# Nanobody substitutions against a cyanobacterial iron-sulfur subunit

The target is the ubiquinol-cytochrome c reductase iron-sulfur subunit from Cyanobacteriota, or possibly one domain of it. The binder is a 120-residue nanobody. All structures and binding outcomes here are computed predictions, with no experimental measurement behind them.

Target sequence: MERRTFLGLTAASAASAALPACRSAEPPGPPAAGGTFQQVGTLSQLAQSGDRLNTQVGTAPITLLKNPDSGDLMAVSRICPHAGCTVEWREQTVLFACPCHNSLFSPTGGVVQGPANRALATYPVKVEGETILVQG

Starting nanobody: EVQLVESGGGLVQPGGSLTLSCAASGFTFSRYLMAWYRQAPGKKRELVAGISRDGSTYYDDSVKGRFTISRDNAKNSVYLQMNSLRAEDTAVYYCARLTNYRGDIIKLVWGQGTLVTVSS

Computed backbone of the complex, before any changes:
Amino acid sequence: MERRTFLGLTAASAASAALPACRSAEPPGPPAAGGTFQQVGTLSQLAQSGDRLNTQVGTAPITLLKNPDSGDLMAVSRICPHAGCTVEWREQTVLFACPCHNSLFSPTGGVVQGPANRALATYPVKVEGETILVQG
Amino acid sequence: EVQLVESGGGLVQPGGSLTLSCAASGFTFSRYLMAWYRQAPGKKRELVAGISRDGSTYYDDSVKGRFTISRDNAKNSVYLQMNSLRAEDTAVYYCARLTNYRGDIIKLVWGQGTLVTVSS
């Protein structure tokens, strides 16, 4: 898959009076959870993938999905809340399945079978033109 | 020879009730998550309800409060009580055995099912 992460320019204020220290090629610390909205895909990509597209926000694996009845977009984590394994979509049974301990989740991430005891996490989503952005 | 045989479908008026049954044989029934799926004409198959080995249940939002899944391990049977039926519940309903033992999905009942038609 080709994707080019371009460094965003830091924003607006000239006053990042900069620590005298040099900046590295990546941020000084890890990106904070709940950071900025990042491009994770496009509406065309989502449609071509049958309204379910695996992608990521930062390093977090997510699935973008479109509810066929409401048309709403969701971004659902693919990290199983039980032990942190990555869940896999299983087209034949229409479920996410965790390969580590056999938790099963609905198409929108609700628990169908434990040992996981809570839903897959969700991320805020917005659309600007054709671009799908997720806050991660 | 794993078998899942659905029954109880039929024609019912809006607001009516039906009970679907699924008789299972050929496997150790109590070890499996059981589920009901449905497929309306021109729509993708959807998961309606599930019931785990320990009796925990899952319901699709479209049927919560109206449908109840239950199981009887002594009779190797799973049931779907459907109340307050609506036209959008019209579909072929399929009983399924689900498990994810190390990623393997064991066969769904496909191609038979029981038809529920909700119409005046």
């Amino acid at each position: 898959m080709e994707r080019r992460t371009f460094l965003g320019l830091t924003a607006a204020s000239a006053a990042s009076a900069a620590l005298p220290a040099c900046r590295s090629a990546e941020p000084p610390g890890p990106p904070a959870a709940g950071g900025t909205f990042q491009q994770v895909g496009t509406l065309s990509q989502l449609a071509q993938s049958g309204d379910r597209l695996n992608t990521q926000v930062g390093t977090a694996p997510i699935t973008l999905l479109k509810n066929p009845d409401s048309g709403d977009l969701m971004a659902v984590s693919r990290i199983c809340p039980h032990a942190g394994c990555t869940v896999e979509w299983r087209e034949q049974t229409v479920l996410f399945a965790c390969p580590c301990h056999n938790s099963l989740f609905s198409p929108t991430g609700g628990v169908v079978q434990g040992p996981a005891n809570r839903a897959l996490a969700t991320y805020p989503v917005k659309v600007e033109g054709e671009t799908i952005l997720v806050q991660g | 020879e794993v078998q899942l045989v659905e029954s109880g479908g039929g024609l019912v008026q809006p607001g009516g009730s039906l009970t679907l049954s699924c008789a299972a044989s050929g496997f150790t029934f109590s070890r499996y998550l059981m589920a009901w799926y449905r497929q309306a004409p021109g729509k993708k198959r959807e998961l309606v309800a599930g019931i785990s080995r320990d009796g925990s249940t899952y319901y699709d939002d479209s049927v919560k409060g109206r449908f109840t899944i239950s199981r009887d391990n002594a009779k190797n049977s799973v049931y779907l009580q459907m109340n307050s039926l609506r036209a959008e519940d019209t579909a072929v309903y399929y009983c399924a055995r689900l498990t994810n033992y190390r990623g393997d999905i064991i066969k769904l009942v496909w191609g038979q099912g029981t038809l529920v038609t909700v119409s005046s």

The site spans strands and loops of the target. At the start, target Thr93 touches binder Tyr37, Leu98 and Ile105, while target Ser106 and Val112 meet binder Tyr58. Target Gln113 lies against binder Leu33, and target Asn102 hydrogen-bonds to the backbone of binder Arg102. Numbering is sequential along each chain and follows no antibody scheme. Each round modifies the current lead, the best design so far.

## Round 1: Asn100→Tyr

With Asn100→Tyr, the binder is predicted to end up binding far worse. Binder Asn100, in CDR3, has no persistent target contact, and the variant cannot be placed reliably. Lost contacts do not explain this, though the ring may be too bulky for the space.

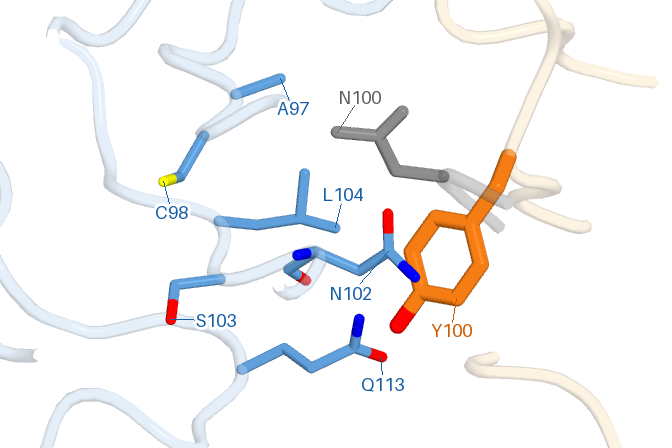
Asn100→Tyr overlaid on the earlier pose, with the old side chain gray, the new one orange, and target residues including Asn102, Leu104 and Gln113 blue. Each close-up shows one of several predicted models, with close polar atoms joined by dashes; the text counts only contacts that most of the models share.

## Round 2: Leu98→Met

The Leu98→Met variant, built from the starting design, is the weaker predicted binder. Leu98 in CDR3 rests against target Thr93, whereas methionine yields no dependable binding geometry. Both are hydrophobic, so leucine's branched, less flexible shape may be what matters.

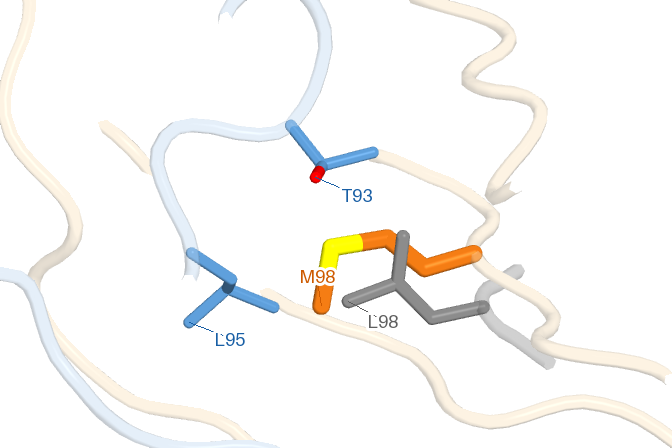
Leu98→Met beside target Thr93 and Leu95.

## Round 3: Tyr58→Leu

Carrying Tyr58→Leu, the binder forms a much weaker modelled interaction than the current lead. The CDR2 tyrosine lies against target Ser106 and Val112, and with leucine the binding mode becomes uncertain. A flat ring may cover this loop surface better than a branched chain.

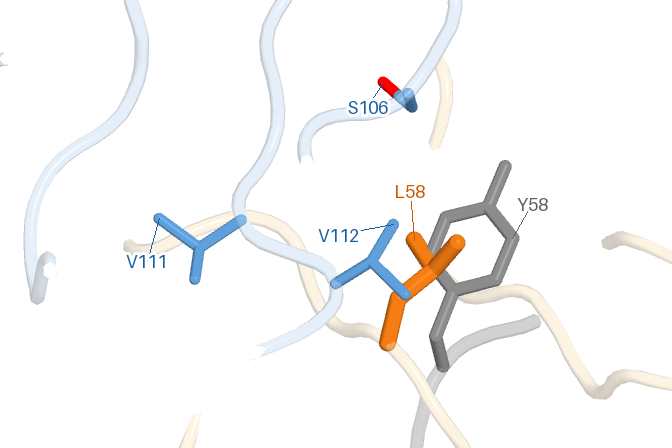
Tyr58→Leu beside target Ser106, Val111 and Val112.

## Round 4: Tyr58→Ile + Gly103→Asp

Tyr58→Ile + Gly103→Asp is a large predicted regression. The binder gives up its ring against target Ser106 and Val112, and adds a charge where its CDR3 glycine only grazes target Asn102. No reliable complex emerges. Ring loss would fit the previous round, but the aspartate may also contribute.

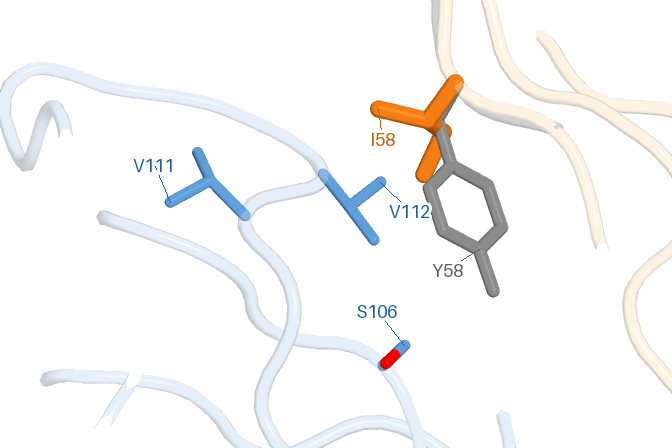
Tyr58→Ile overlaid on the earlier pose, near target Ser106, Val111 and Val112.

## Round 5: Leu33→Lys

As for Leu33→Lys, predicted binding ends up far worse, and the starting design remains the current lead. Leu33 in CDR1 touches target Gln113, while the lysine variant has no well-defined placement. A long, charged side chain may be costly to bury here.

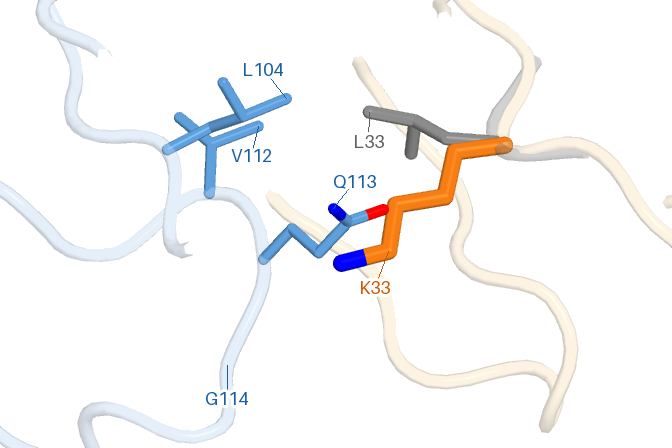
Leu33→Lys overlaid on the earlier pose, near target Leu104, Val112 and Gln113.

## Round 6: Leu33→Thr

The Leu33→Thr variant is the stronger predicted binder and becomes the current lead. Threonine replaces simple packing against target Gln113 with a hydrogen bond, suggesting that a short hydroxyl side chain suits this amide. Elsewhere, binder Leu47 gains contact with target Ser106, and binder Leu98 trades target Thr93 for the more hydrophobic Leu104.

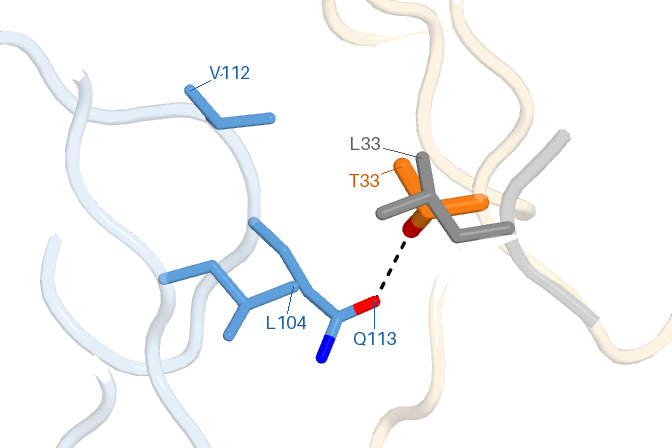
Leu33→Thr beside target Leu104, Val112 and Gln113.

## Round 7: Leu98→Tyr + Ile105→Thr + Lys107→Asn

Carrying Leu98→Tyr + Ile105→Thr + Lys107→Asn, the binder is expected to interact much more weakly. In the current lead's CDR3, Leu98 sits against target Leu95 and Leu104, Ile105 leans on target Arg90, and Lys107 has no lasting partner. The variant's contacts cannot be assigned. Tyrosine may crowd the target's leucines, or threonine may offer too little nonpolar surface, but neither is tested alone.

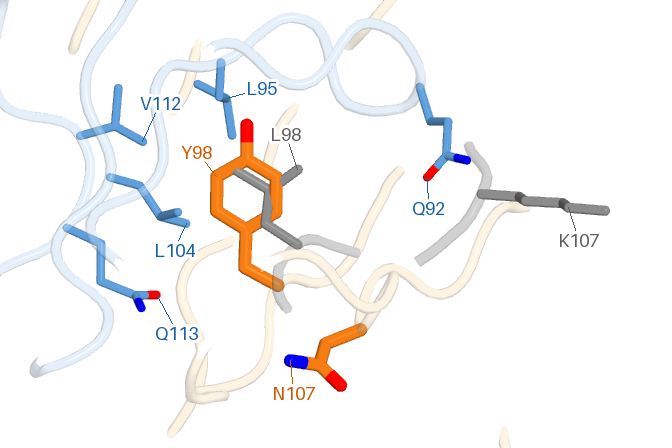
Leu98→Tyr + Lys107→Asn with target residues including Gln92, Leu95 and Leu104.

## Round 8: Thr99→Met + Asn100→Ser + Leu108→Ile

Thr99→Met + Asn100→Ser + Leu108→Ile is a large computed regression from the current lead. Beforehand, binder Thr99 brushes target Leu104 and Gln113, the backbone of binder Asn100 hydrogen-bonds to target Asn102, and binder Leu108 skims target Gln92. The variant lacks a trustworthy pose. The longer methionine might disturb CDR3, although no single substitution can be blamed.

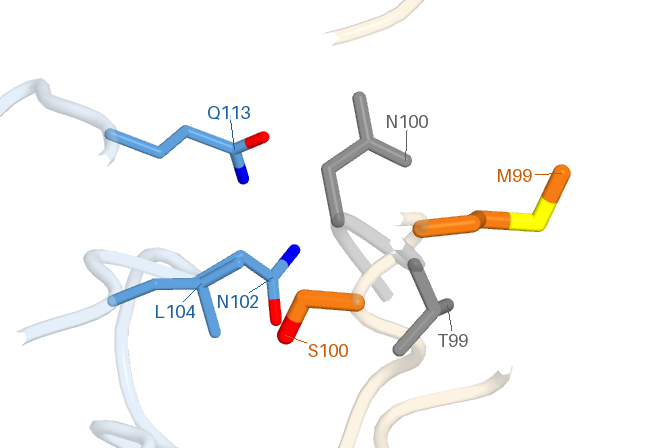
Thr99→Met + Asn100→Ser beside target Asn102, Leu104 and Gln113.

## Round 9: Tyr58→Lys

With Tyr58→Lys, the binder ends up binding far worse in the prediction. Binder Tyr58 now hydrogen-bonds to target Ser106 and covers Ser106, Gly110 and Val112. With lysine, the binder's position is unresolved. Lysine can donate hydrogen bonds, but presumably cannot replace the broad, uncharged ring.

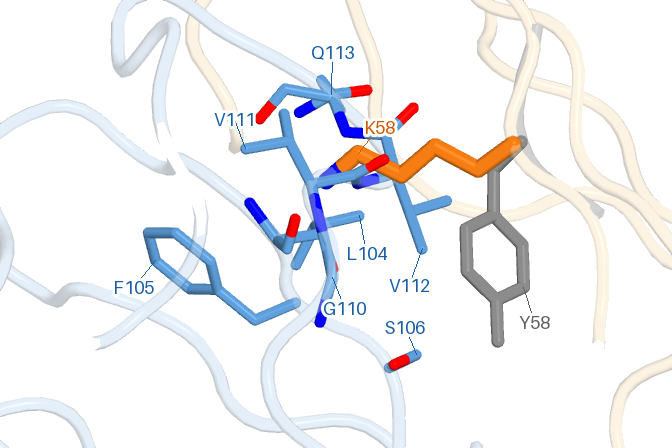
Tyr58→Lys overlaid on the earlier pose, near target Ser106, Gly110 and Val112.

## Round 10: Tyr58→His + Asp104→Gly

The Tyr58→His + Asp104→Gly variant is modelled as the stronger binder, and both substitutions join Thr33 in the current lead. Histidine keeps a ring against target Ser106, Gly110 and Val112, though without tyrosine's hydrogen bond. In CDR3, Asp104 has no stable partner, whereas the new glycine's backbone hydrogen-bonds to target Arg90. Binder Asn100 also gains bonds to the backbone of target Asn102 and Ser103.

Glycine's flexibility may let the loop settle closer, but the gain belongs to the pair.

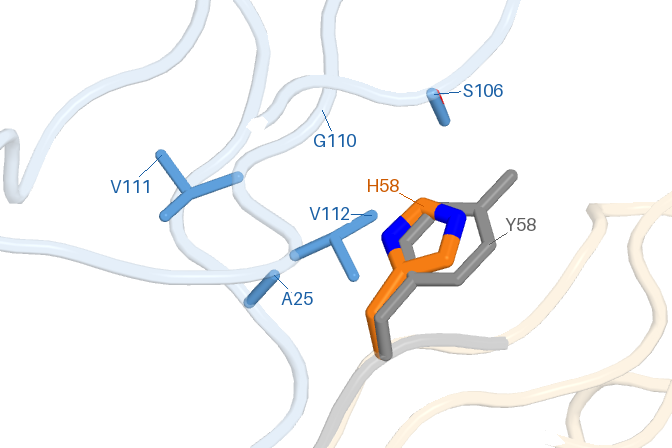
Tyr58→His near target Ser106, Gly110 and Val112, with the old binder overlaid on the new pose.

## Round 11: His58→Tyr + Gly104→Ser + Leu108→Ile

Carrying His58→Tyr + Gly104→Ser + Leu108→Ile, the binder forms a weaker predicted interaction than the current lead. Tyrosine regains its hydrogen bond to target Ser106. Serine keeps the backbone bond to target Arg90, touches target Glu88, Ala97 and Pro99, and bonds to the Ala97 backbone. Isoleucine, like leucine, meets target Thr93. These richer contacts do not explain the loss.

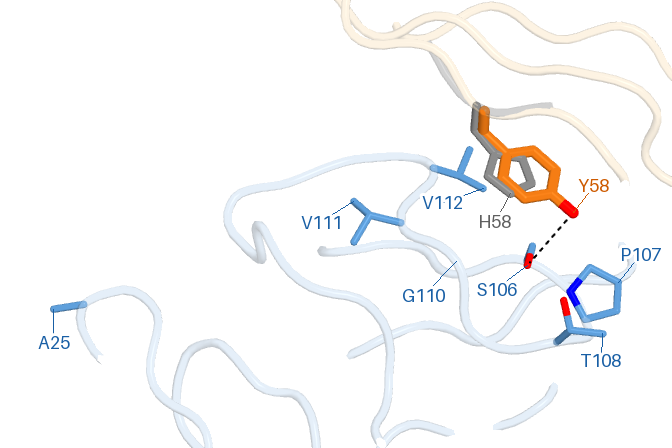
His58→Tyr with target residues including Ser106, Gly110 and Val112.

## Round 12: Ile106→Trp

Ile106→Trp is a large step back in predicted binding. Ile106 in CDR3 nestles among target Arg90, Thr93, Leu95, Ala97 and Leu104, a largely nonpolar patch formed mostly by strands. The tryptophan variant finds no convincing fit, probably because its indole is too large for this space.

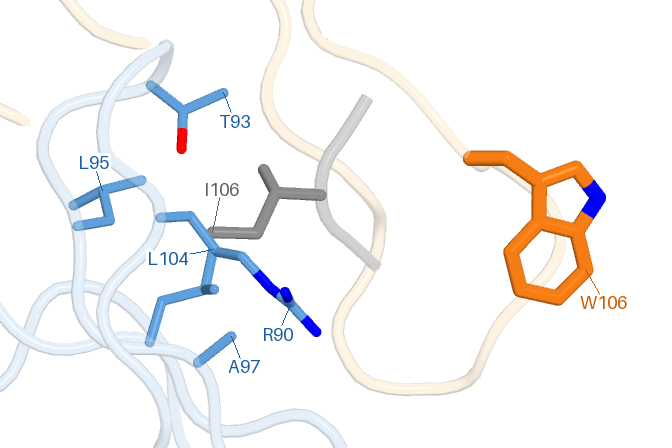
Ile106→Trp overlaid on the earlier pose, among target Arg90, Thr93, Leu95, Ala97 and Leu104.

## Round 13: Asn100→Ser

As for Asn100→Ser, the binder is predicted to bind better, and the substitution is kept. Asparagine hydrogen-bonds to the target backbone at Cys98, Asn102 and Ser103. Of these bonds, serine retains only the one to Asn102, but it still touches target Leu104 and adds a bond to target Gln113. The backbone of binder Arg102 also gains a bond to target Asn102.

A smaller polar residue may bridge this part of the site more comfortably. The same substitution appears in the losing set of round 8, with different companions and an earlier lead.

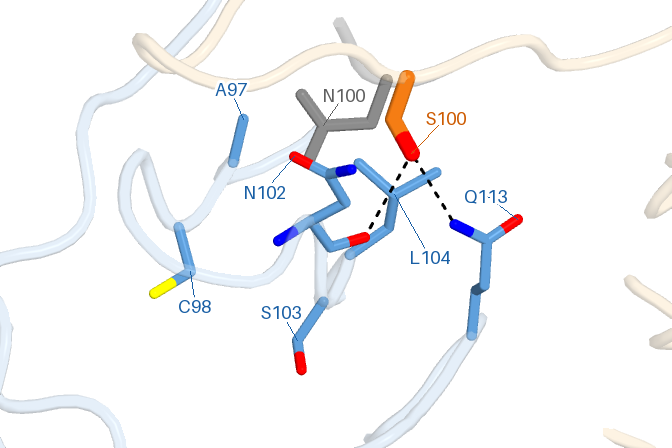
Asn100→Ser with target residues including Cys98, Asn102, Leu104 and Gln113.

## Round 14: Arg102→Thr + Gly103→Gln

Built from the current lead, the Arg102→Thr + Gly103→Gln variant is the weaker computed binder. The original residues use their backbones to hydrogen-bond to target Asn102 and the backbone of target Pro99, respectively. Neither replacement holds a contact. Binder Ser100 also loses its hydrogen bonds and packing, although the backbone of binder Tyr101 picks up target Asn102. Together, these changes suggest a reshaped CDR3 tip.

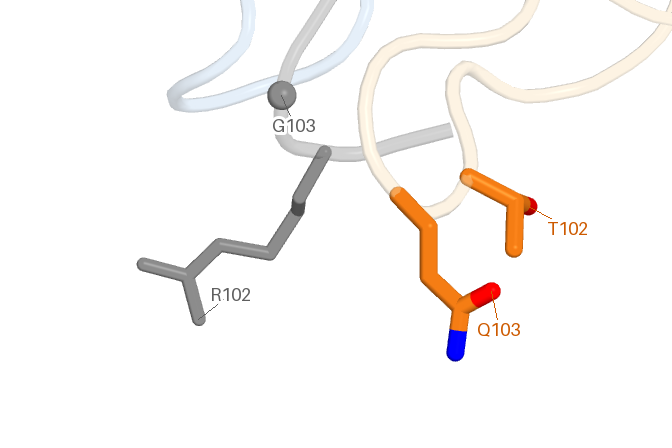
Arg102→Thr + Gly103→Gln with the old binder overlaid on the new pose and no target residue close enough to draw.

## Round 15: Arg53→Lys + Lys107→Arg + Leu108→Ile

Carrying Arg53→Lys + Lys107→Arg + Leu108→Ile, the binder forms a stronger predicted interaction and becomes the current lead. Binder positions 53 in CDR2 and 107 in CDR3 have no consistent target contact before or after, and position 108 stays against target Thr93.

The pose shifts, however. The backbones of binder Ser62 and Gly103 gain hydrogen bonds to target Asp69 and Arg90, respectively. Binder Ser100 closes against target Asn102, while binder Leu98 leaves target Leu95. These conservative substitutions may act indirectly by reseating the nanobody, and none can be credited alone.

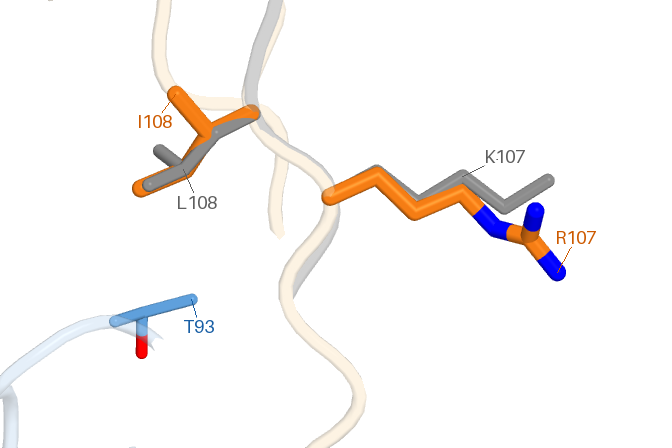
Leu108→Ile + Lys107→Arg and target Thr93, with the old binder overlaid on the new pose.

## Round 16: Thr33→Leu + Gly104→Glu + Ile105→Leu

Thr33→Leu + Gly104→Glu + Ile105→Leu is a large predicted regression. In the current lead, Thr33 hydrogen-bonds to target Gln113, the Gly104 backbone bonds to target Arg90, and Ile105 just reaches that arginine. The variant cannot be positioned with confidence. Losing the hydroxyl and the flexible glycine would fit earlier rounds, but their effects are not separated here.

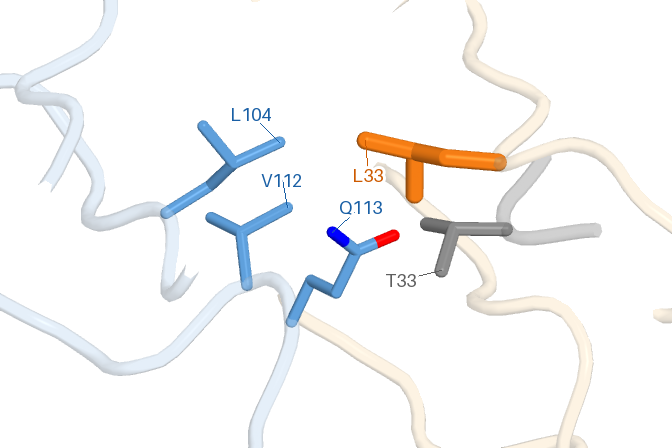
Thr33→Leu beside target Leu104, Val112 and Gln113.

## Round 17: Ser100→Asn + Gly103→Glu

With Ser100→Asn + Gly103→Glu, modelled binding ends up worse, and the current lead stands. Asparagine recovers its bonds to the backbone of target Cys98 and Ser103 but lacks serine's bond to target Gln113. Glutamate preserves the backbone bonds to target Arg90 and Pro99. The pose shifts, and binder Arg102 loses its bond to target Asn102. This resembles round 13 in reverse, though glutamate may share responsibility.

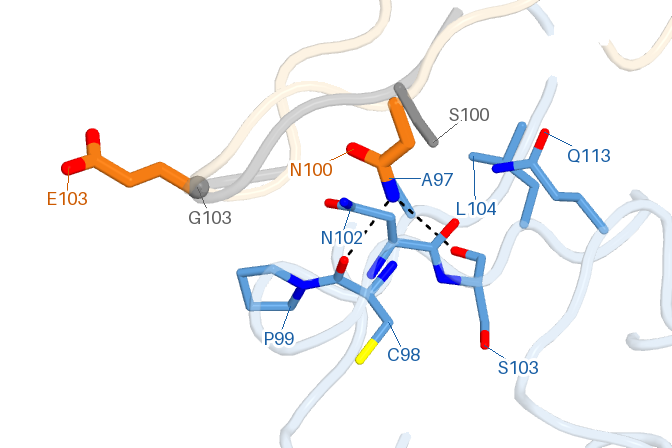
Ser100→Asn + Gly103→Glu with target residues including Cys98, Pro99, Asn102 and Gln113.

## The final design

The best design comes from round 15 and carries Leu33→Thr + Arg53→Lys + Tyr58→His + Asn100→Ser + Asp104→Gly + Lys107→Arg + Leu108→Ile. It is predicted to bind far better than the start, with a confidently modelled interface.

Final nanobody: EVQLVESGGGLVQPGGSLTLSCAASGFTFSRYTMAWYRQAPGKKRELVAGISKDGSTHYDDSVKGRFTISRDNAKNSVYLQMNSLRAEDTAVYYCARLTSYRGGIIRIVWGQGTLVTVSS

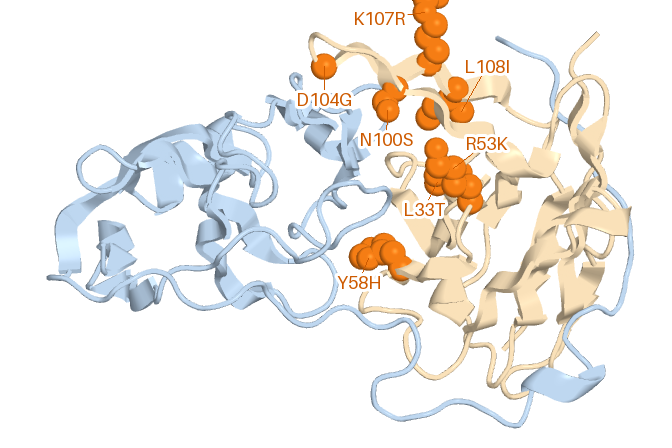
The whole final complex, with the target pale blue, the binder pale orange, and side chains that differ from the start as orange spheres.

## What this target wants from a binder

The predictions favor small hydroxyl side chains at binder positions 33 and 100, both hydrogen-bonding to target Gln113. At binder position 58, they favor a ring over target Ser106, Gly110 and Val112, with histidine also bonding to Ser106 in the final model. Branched hydrophobic residues suit binder position 98, against target Leu104, and position 106, on the patch around target Leu95 and Ala97.

Binder residues 102 to 104 engage target Asn102, Pro99 and Arg90 through their backbone. Glycine appears preferable at binder positions 103 and 104, although that evidence comes entirely from combined substitutions. The framework adds contacts that no round tests, including Tyr37 against target Thr93 and Val94, and a salt bridge from Lys44 to target Glu91. Framework Asp60 sits near target Asp69, a possible repulsion that is also untested.

On the binder, the predictions disfavor lysine at 33 or 58, an aliphatic replacement for the ring at 58, methionine at 98, and bulky aromatics at 100 or 106. Overall, they favor compact side chains that let the CDR3 backbone reach the target.